# Editing an antibody against a bacterial cold-shock protein

The target is a bacterial cold-shock protein: MSKEQGVVKWFNDAKGFGFIQRETGEDVFVHFRAIQGEGYRSLKEGQAVEFVVTTGDKGLQAEEVTKL

The starting antibody Fv, numbered sequentially along each chain: VH: QVQLQQSGPRLVRPSQTLSLTCAISGDSVDPNLVLWSWIRQSPSRGLEWLGRTFYYVTWFNDYAVSVKSRITVNPDTSRNQFTLQLNSVTPEDTALYYCARDNVGLDPEDPSGLYYWGQGTLVTVSS VL: QSALTQPASVSGSPGQSITISCTGTSSDIGRFNDVNWYQQHPDKAPKVLLYEDNKRASGVSSRFSGSKSGNTASLTISGLQAEDQADYHCSSANGNVEAVFGGGTKLTVL

Folding the sequences together gives this model.
């Protein structure tokens, strides 16, 4: 699977999900469990990330999300 | 207008599975980013959030660490409801159980919080 | 995970103001702007009063206000009325994205 880079559009830390803005295409949903690393799995608006896009039946989801 | 109606047995034996159902009217169980939650209340522990299910692209579940090994929350789109299963119950699981709709707060008119609650089901775990 | 600490009871006279505290840690209350306050009358489900630390839910009187300093959130009720006699609960998300609640505070209006 090829990885993409994008920027966190928003992330609700208390609820544990948000969206990543891609260079092109639709925004991609990110659940906190998809974030790689130790400690609190959260993102900040504007954070550069690397991820894999998975296409589901009803939209796009990020996996293997790594902060850059 | 959203309403949540609970059903399920009120007496459960120790070591068995507690199962409750929350039927939804005035909304669908599968709208994007609507969080369907179970909360319980007891005199000794107060309010406890147990877990949730929600839909975006696929179904997600998040569970409280204290019950994660025993809990399942499942949506049922055909009946427009969601369920709680809590395995291996003990008398410490005796509580008033609520289902609730938890809002994310993405829309100014749909602010964050547990705005819609079921009527509550008092479940007693005893032999 | 972490318990939020509330006083077990508080009391006040009609027309007075009272404050209910809710103390947690930097991993919950001190971490996000996500404290909710709930009012619960006997035999009823909790009702949202405040969300995001200090924002009032729709239809909630301006007599209810919230604040937070460090790891302590506060609910202030001004102009106490008999109908305010209830249990009050605070909540916040913890480091595992779980909602955690305080033990609840019984408000008596004398």
């Amino acid at each position: 699977m090829s990885k993409e880079q994008g920027v966190v559009k928003w992330f609700n830390d208390a609820k544990g999900f948000g969206f990543i803005q891609r260079e092109t295409g639709e925004d991609v949903f990110v659940h906190f469990r998809a974030i790689q690393g130790e400690g609190y799995r959260s993102l900040k608006e504007g954070q550069a990330v690397e991820f894999v896009v998975t296409t589901g039946d009803k939209g796009l989801q990020a996996e293997e999300v790594t902060k850059l | 207008q959203v309403q949540l109606q609970q059903s399920g047995p009120r007496l459960v034996r120790p070591s068995q599975t507690l199962s409750l159902t929350c039927a939804i009217s005035g909304d669908s169980v599968d709208p994007n980013l609507v969080l369907w939650s179970w909360i319980r209340q007891s005199p000794s522990r107060g309010l406890e959030w147990l877990g949730r299910t929600f839909y975006y692209v696929t179904w997600f579940n998040d569970y409280a660490v204290s019950v994660k090994s025993r809990i399942t929350v499942n949506p049922d789109t055909s009946r427009n409801q969601f369920t709680l299963q809590l395995n291996s119950v003990t008398p410490e699981d005796t509580a008033l159980y609520y289902c609730a709709r938890d809002n994310v707060g993405l829309d100014p008119e749909d602010p964050s919080g547990l705005y819609y609650w079921g009527q509550g089901t008092l479940v007693t775990v005893s032999s | 995970q972490s318990a939020l600490t509330q006083p077990a009871s508080v009391s006040g006279s009609p027309g007075q103001s009272i404050t209910i505290s809710c103390t947690g840690t930097s991993s919950d209350i001190g971490r996000f702007n996500d404290v909710n306050w709930y009012q619960q009358h006997p035999d009823k489900a909790p009702k949202v009063l405040l969300y995001e630390d200090n924002k009032r839910a729709s239809g909630v009187s301006s007599r209810f206000s919230g604040s937070k300093s460090g790891n302590t959130a506060s609910l202030t009720i001004s102009g106490l009325q008999a109908e305010d006699q209830a249990d009050y609960h605070c909540s916040s998300a913890n480091g595992n994205v779980e909602a955690v609640f305080g033990g609840g505070t019984k408000l008596t209006v004398l």

All structures and binding outcomes here are computed estimates, untested by experiment.

## 1. Light-chain D34I

Problem: What does light-chain D34I do in CDR-L1?

Solution: Predicted binding is about the same. Aspartate rests against target A14, while isoleucine finds no steady partner, suggesting that this contact contributes little. The starting sequence remains the working design.

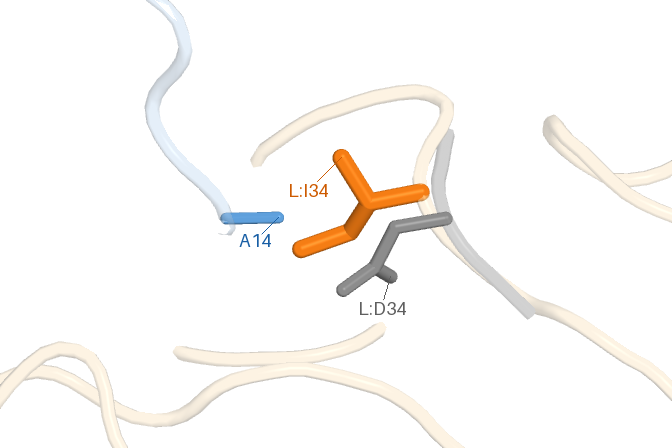
Light-chain D34I beside target A14, with the old side chain gray, the new one orange and the target blue. The close-ups each come from a single predicted structure, whose polar contacts are dashed; some don't hold up in repeat predictions, and the text doesn't count them.

## 2. Heavy-chain F60K

Problem: How does heavy-chain F60K, swapping a CDR-H2 ring for a charge, fare?

Solution: Computed binding holds level. Packing against target F29 and H31 gives way to a hydrogen bond with target Q61, and contacts elsewhere with target K58 and A14 disappear. The bond may offset these losses. The edit is not kept.

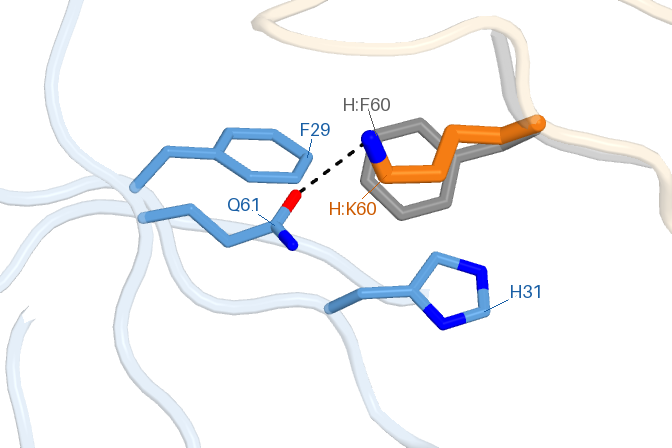
Heavy-chain F60K with target F29, H31 and Q61.

## 3. Light-chain F32W

Problem: What follows from a larger CDR-L1 ring, light-chain F32W?

Solution: Expected affinity barely moves. Both rings lie against target D13 and A14, so the extra bulk reaches nothing new. Phenylalanine stays.

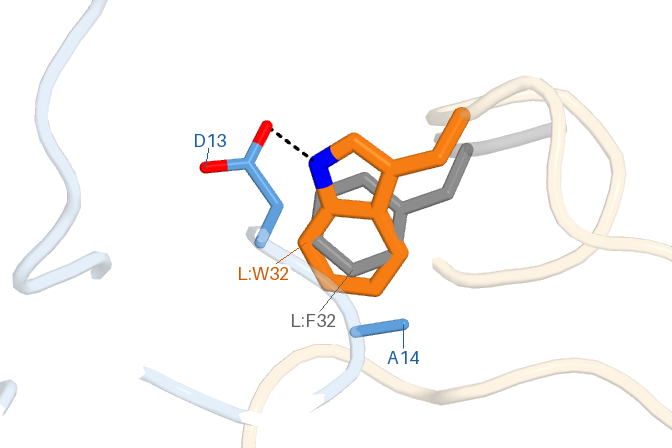
Light-chain F32W beside target D13 and A14.

## 4. Light-chain R31L

Problem: What happens when light-chain R31L removes a CDR-L1 charge?

Solution: The variant is comparable by the score. Leucine loses arginine's contact with target Y40, and the heavy chain sheds contacts with target F29, H31 and K58. The contacts do not explain why this is tolerated. Arginine stays.

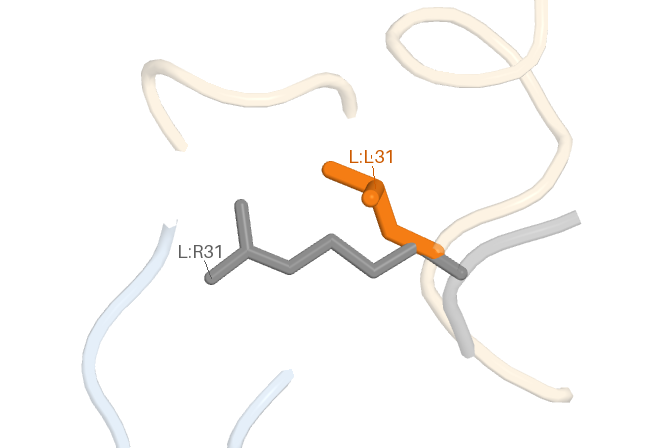
Light-chain R31L, with the old binder overlaid on the new pose.

## 5. Heavy-chain L33Y + N103Y

Problem: What do two new tyrosines, heavy-chain L33Y + N103Y, bring?

Solution: Predicted binding is essentially unchanged. In CDR-H1, leucine touches target F17, F19 and F29, whereas tyrosine keeps only F19. Position 103 in CDR-H3 merely grazes target K15 either way. Elsewhere, a hydrogen bond to target K58 appears and one to target H31 goes, perhaps balancing out. Neither edit is kept.

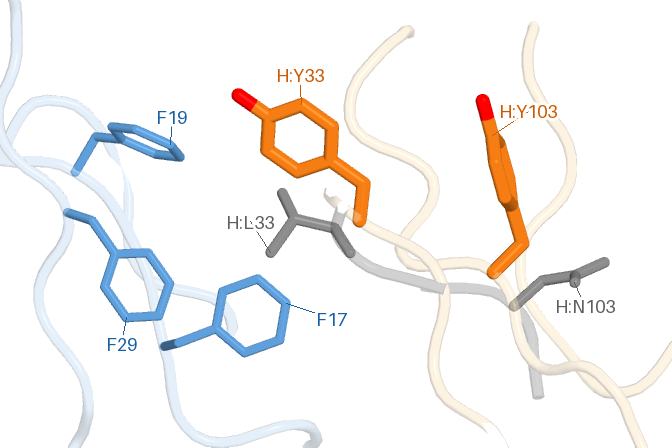
Heavy-chain L33Y + N103Y with target F17, F19 and F29.

## 6. Heavy-chain Y55Q

Problem: How does heavy-chain Y55Q play out in CDR-H2?

Solution: Computed binding goes up. Tyrosine leans on target K58, which glutamine only brushes, but nearby heavy-chain T58 gains a hydrogen bond to target Q61. A slimmer, flexible side chain may let the loop sit more favorably. The edit enters the working design.

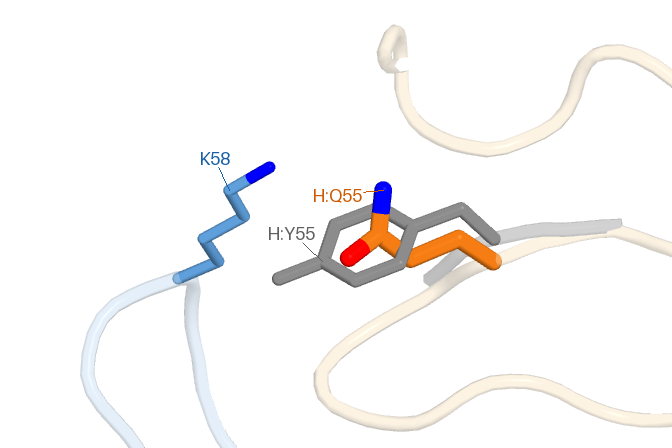
Heavy-chain Y55Q beside target K58.

## 7. Heavy-chain Y56Q + S112T

Problem: What is the effect of heavy-chain Y56Q + S112T, in CDR-H2 and CDR-H3?

Solution: The pair is expected to leave affinity much as it is. Glutamine preserves tyrosine's contacts with target F19 and F29, while threonine loses serine's faint touch on target K15. Heavy-chain Q55 settles against target K58, but heavy-chain T58 loses its bond to target Q61, plausibly an even trade. Neither edit carries forward.

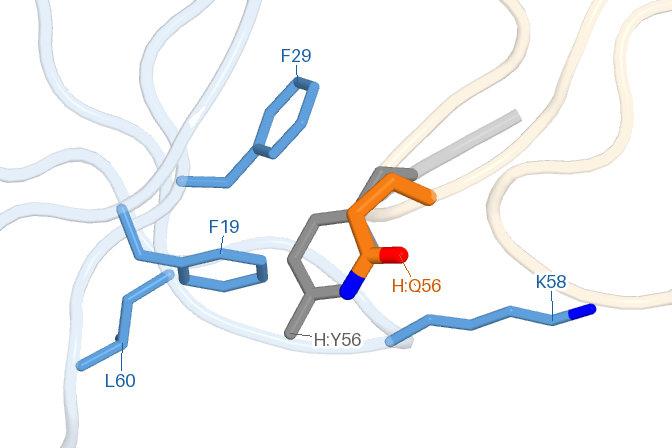
Heavy-chain Y56Q with target F19, F29, K58 and L60.

## 8. Heavy-chain F54L + light-chain V97E

Problem: What comes of heavy-chain F54L + light-chain V97E, in CDR-H2 and CDR-L3?

Solution: Predicted binding is weaker. Leucine retains target F17 and F29 but loses H31. Glutamate retains target F32 but loses valine's contacts with target K15 and G16. New heavy-chain contacts with target G59 and K15 apparently fail to compensate. Either the missing ring or a charge beside a nonpolar surface could be responsible. Both edits are dropped.

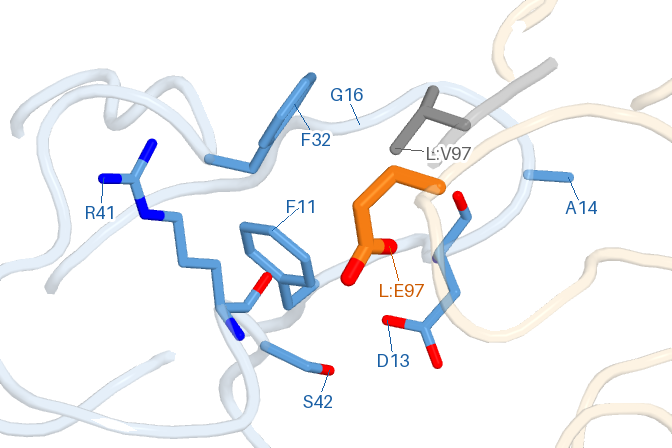
Light-chain V97E amid target residues including A14, G16, F32 and R41.

## 9. Light-chain F32L

Problem: What happens when light-chain F32L takes the ring out of this CDR-L1 position?

Solution: Computed binding shows little change. Leucine meets target D13 and A14 just as phenylalanine and tryptophan do, suggesting that several hydrophobic shapes will serve. The working design stands.

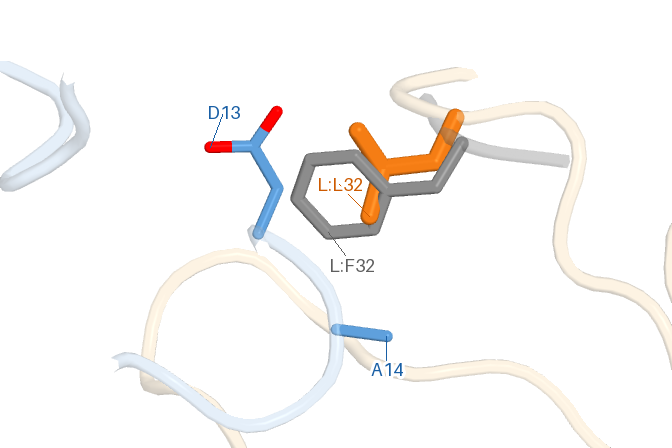
Light-chain F32L beside target D13 and A14.

## 10. Heavy-chain V57T + F60K

Problem: How does a more polar CDR-H2, heavy-chain V57T + F60K, compare?

Solution: It is inferior by the score. Threonine keeps valine's contacts with target G59, L60 and Q61 and adds G56, while lysine still lies along target F29 and H31. Both new residues hydrogen-bond to target Q61, and heavy-chain T58 stops doing so.

Competition for that partner, or the cost of burying polar groups, may explain the result. F60K alone is neutral in an earlier background, which casts suspicion on V57T without isolating it. Neither is kept.

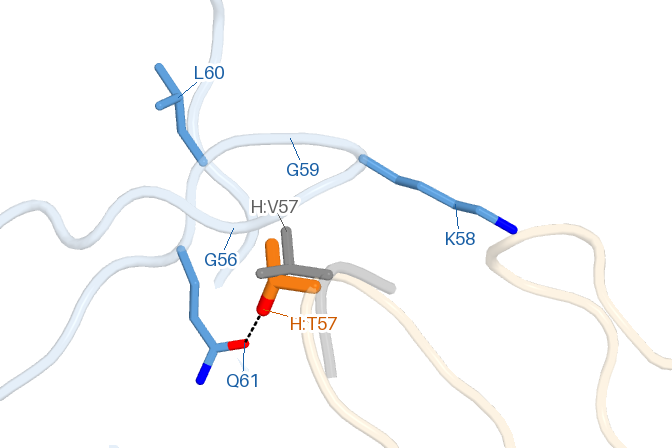
Heavy-chain V57T with target G56, K58, G59, L60 and Q61.

## 11. Heavy-chain L33I + F60G

Problem: Where does heavy-chain L33I + F60G lead?

Solution: The pair is expected to reduce affinity. Isoleucine holds target F17 and F19 but loses F29, and glycine gives up the ring's packing on target F29 and H31. Heavy-chain F54 also leaves target F17. Although heavy-chain V57 gains contacts with target F29 and K58, thinner coverage of the aromatic surface probably outweighs them. Both edits are discarded.

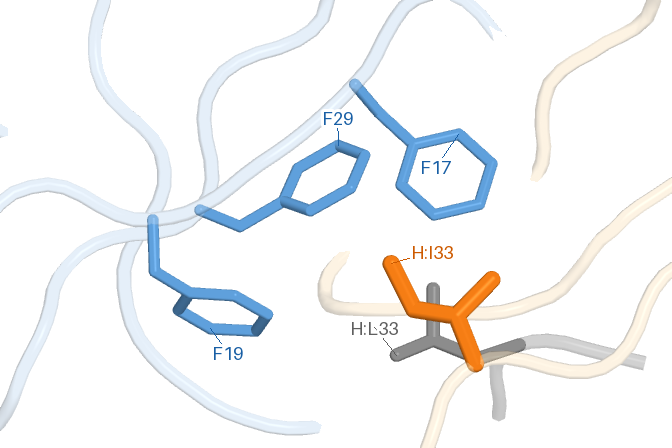
Heavy-chain L33I with target F17, F19 and F29.

## 12. Heavy-chain Y56A

Problem: What does heavy-chain Y56A, leaving just a methyl group, do to CDR-H2?

Solution: Predicted binding is stronger. Alanine keeps target F29 and releases F19. Next door, heavy-chain V57 gains target F29 and a backbone-to-backbone hydrogen bond with target D57, while heavy-chain Q55 rests on target K58.

Heavy-chain D30 loses a salt bridge to target K58, and heavy-chain L33 loses target F19 and F29. Even so, alanine may allow a closer loop fit than the larger tyrosine or glutamine. The edit joins the working design.

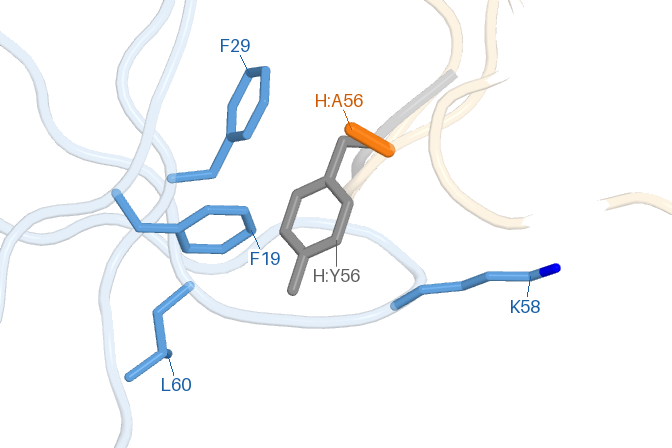
Heavy-chain Y56A with target F19, F29, K58 and L60.

## 13. Heavy-chain P31A + T58S

Problem: What results from heavy-chain P31A + T58S, in CDR-H1 and CDR-H2?

Solution: The variant is superior by the score. Serine hydrogen-bonds to target Q61, where threonine by now only skims target D57 and Q61. Position 31 has no steady target contact before or after, though removing proline could relax its loop. The bond is a plausible cause, but neither edit is tested alone. Both carry forward.

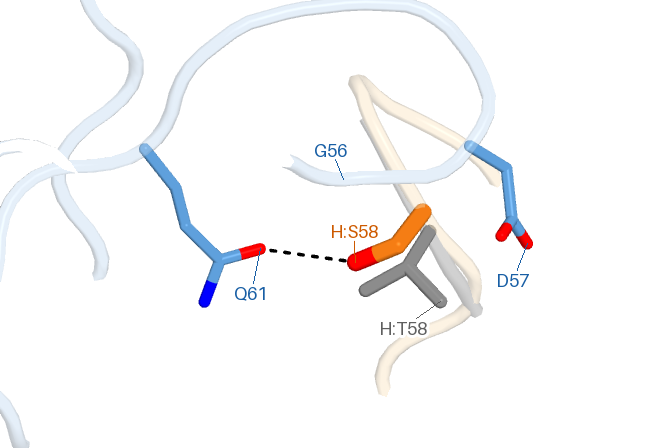
Heavy-chain T58S with target G56, D57 and Q61.

## 14. Heavy-chain L33M + F54E

Problem: How does the design respond to heavy-chain L33M + F54E?

Solution: Computed binding goes down sharply. Methionine touches target F17, F19 and F29, compared with W10 and F17 for leucine. Glutamate surrenders phenylalanine's packing on target F17 and F29, scarcely reaching target F17 and H31. Surrounding contacts shift too, including loss of the hydrogen bond between heavy-chain Q55 and target K58. A charge facing aromatic rings is the likelier problem, although methionine may contribute. Neither edit stays.

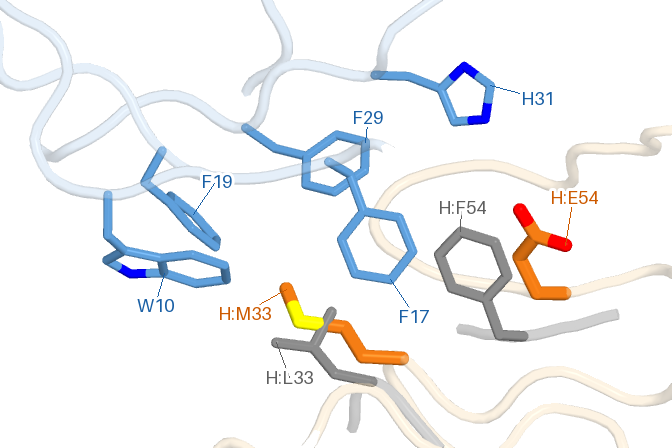
Heavy-chain L33M + F54E with target W10, F17, F19, F29 and H31.

## 15. Heavy-chain F54R + light-chain V97S

Problem: What does heavy-chain F54R + light-chain V97S produce?

Solution: Predicted binding is far weaker. The variant cannot be placed reliably on the target, so its contacts are unknown. In the working design, the phenylalanine covers target F17 and F29, and the valine meets target K15, G16 and F32. Replacing both with polar residues probably removes important hydrophobic packing. Both edits are rejected.

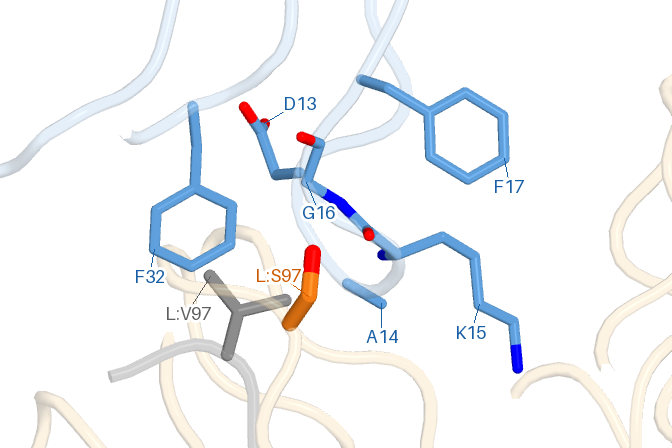
Light-chain V97S, overlaid on the earlier design's pose, near target residues including K15, G16 and F32.

## What this target wants from a binder

The best design carries heavy-chain P31A + Y55Q + Y56A + T58S, and its predicted binding is far stronger than the start's.

Its sequence: VH: QVQLQQSGPRLVRPSQTLSLTCAISGDSVDANLVLWSWIRQSPSRGLEWLGRTFQAVSWFNDYAVSVKSRITVNPDTSRNQFTLQLNSVTPEDTALYYCARDNVGLDPEDPSGLYYWGQGTLVTVSS VL: QSALTQPASVSGSPGQSITISCTGTSSDIGRFNDVNWYQQHPDKAPKVLLYEDNKRASGVSSRFSGSKSGNTASLTISGLQAEDQADYHCSSANGNVEAVFGGGTKLTVL

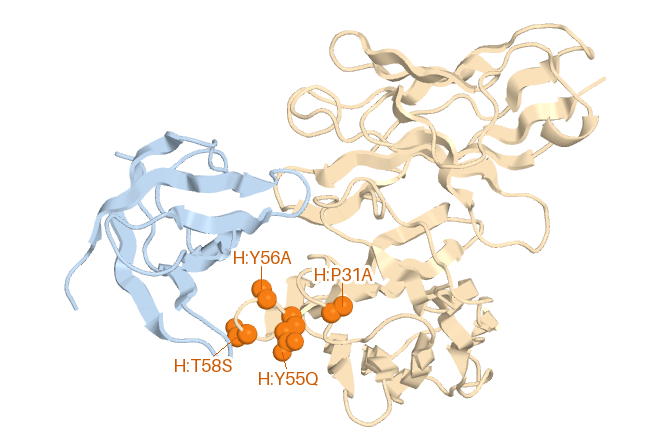
The final complex, with the target pale blue, the binder pale orange and the changed side chains as orange spheres.

The predictions favor hydrophobic cover for the target's exposed rings. Heavy-chain F54 and F60 together cover target F17, F29 and H31, heavy-chain L33, V104 and L106 meet target W10, and light-chain V97 lies against target F32. Around them, heavy-chain D102 and D62 form salt bridges with target K15 and R33, respectively, though no variant tests those pairs.

In heavy-chain CDR-H2, the favored pattern is flexible glutamine at 55, small alanine at 56, nonpolar valine at 57 and serine at 58. This stretch hydrogen-bonds to the backbone of target D57 and K58, and to target Q61. Light-chain positions 31, 32 and 34 appear tolerant, with no predicted gain from the edits tried.

The predictions argue most against a charge at heavy-chain 54. They also disfavor variants with polar residues at light-chain 97 or heavy-chain 57, or glycine at heavy-chain 60, although all these cautions rest on paired edits.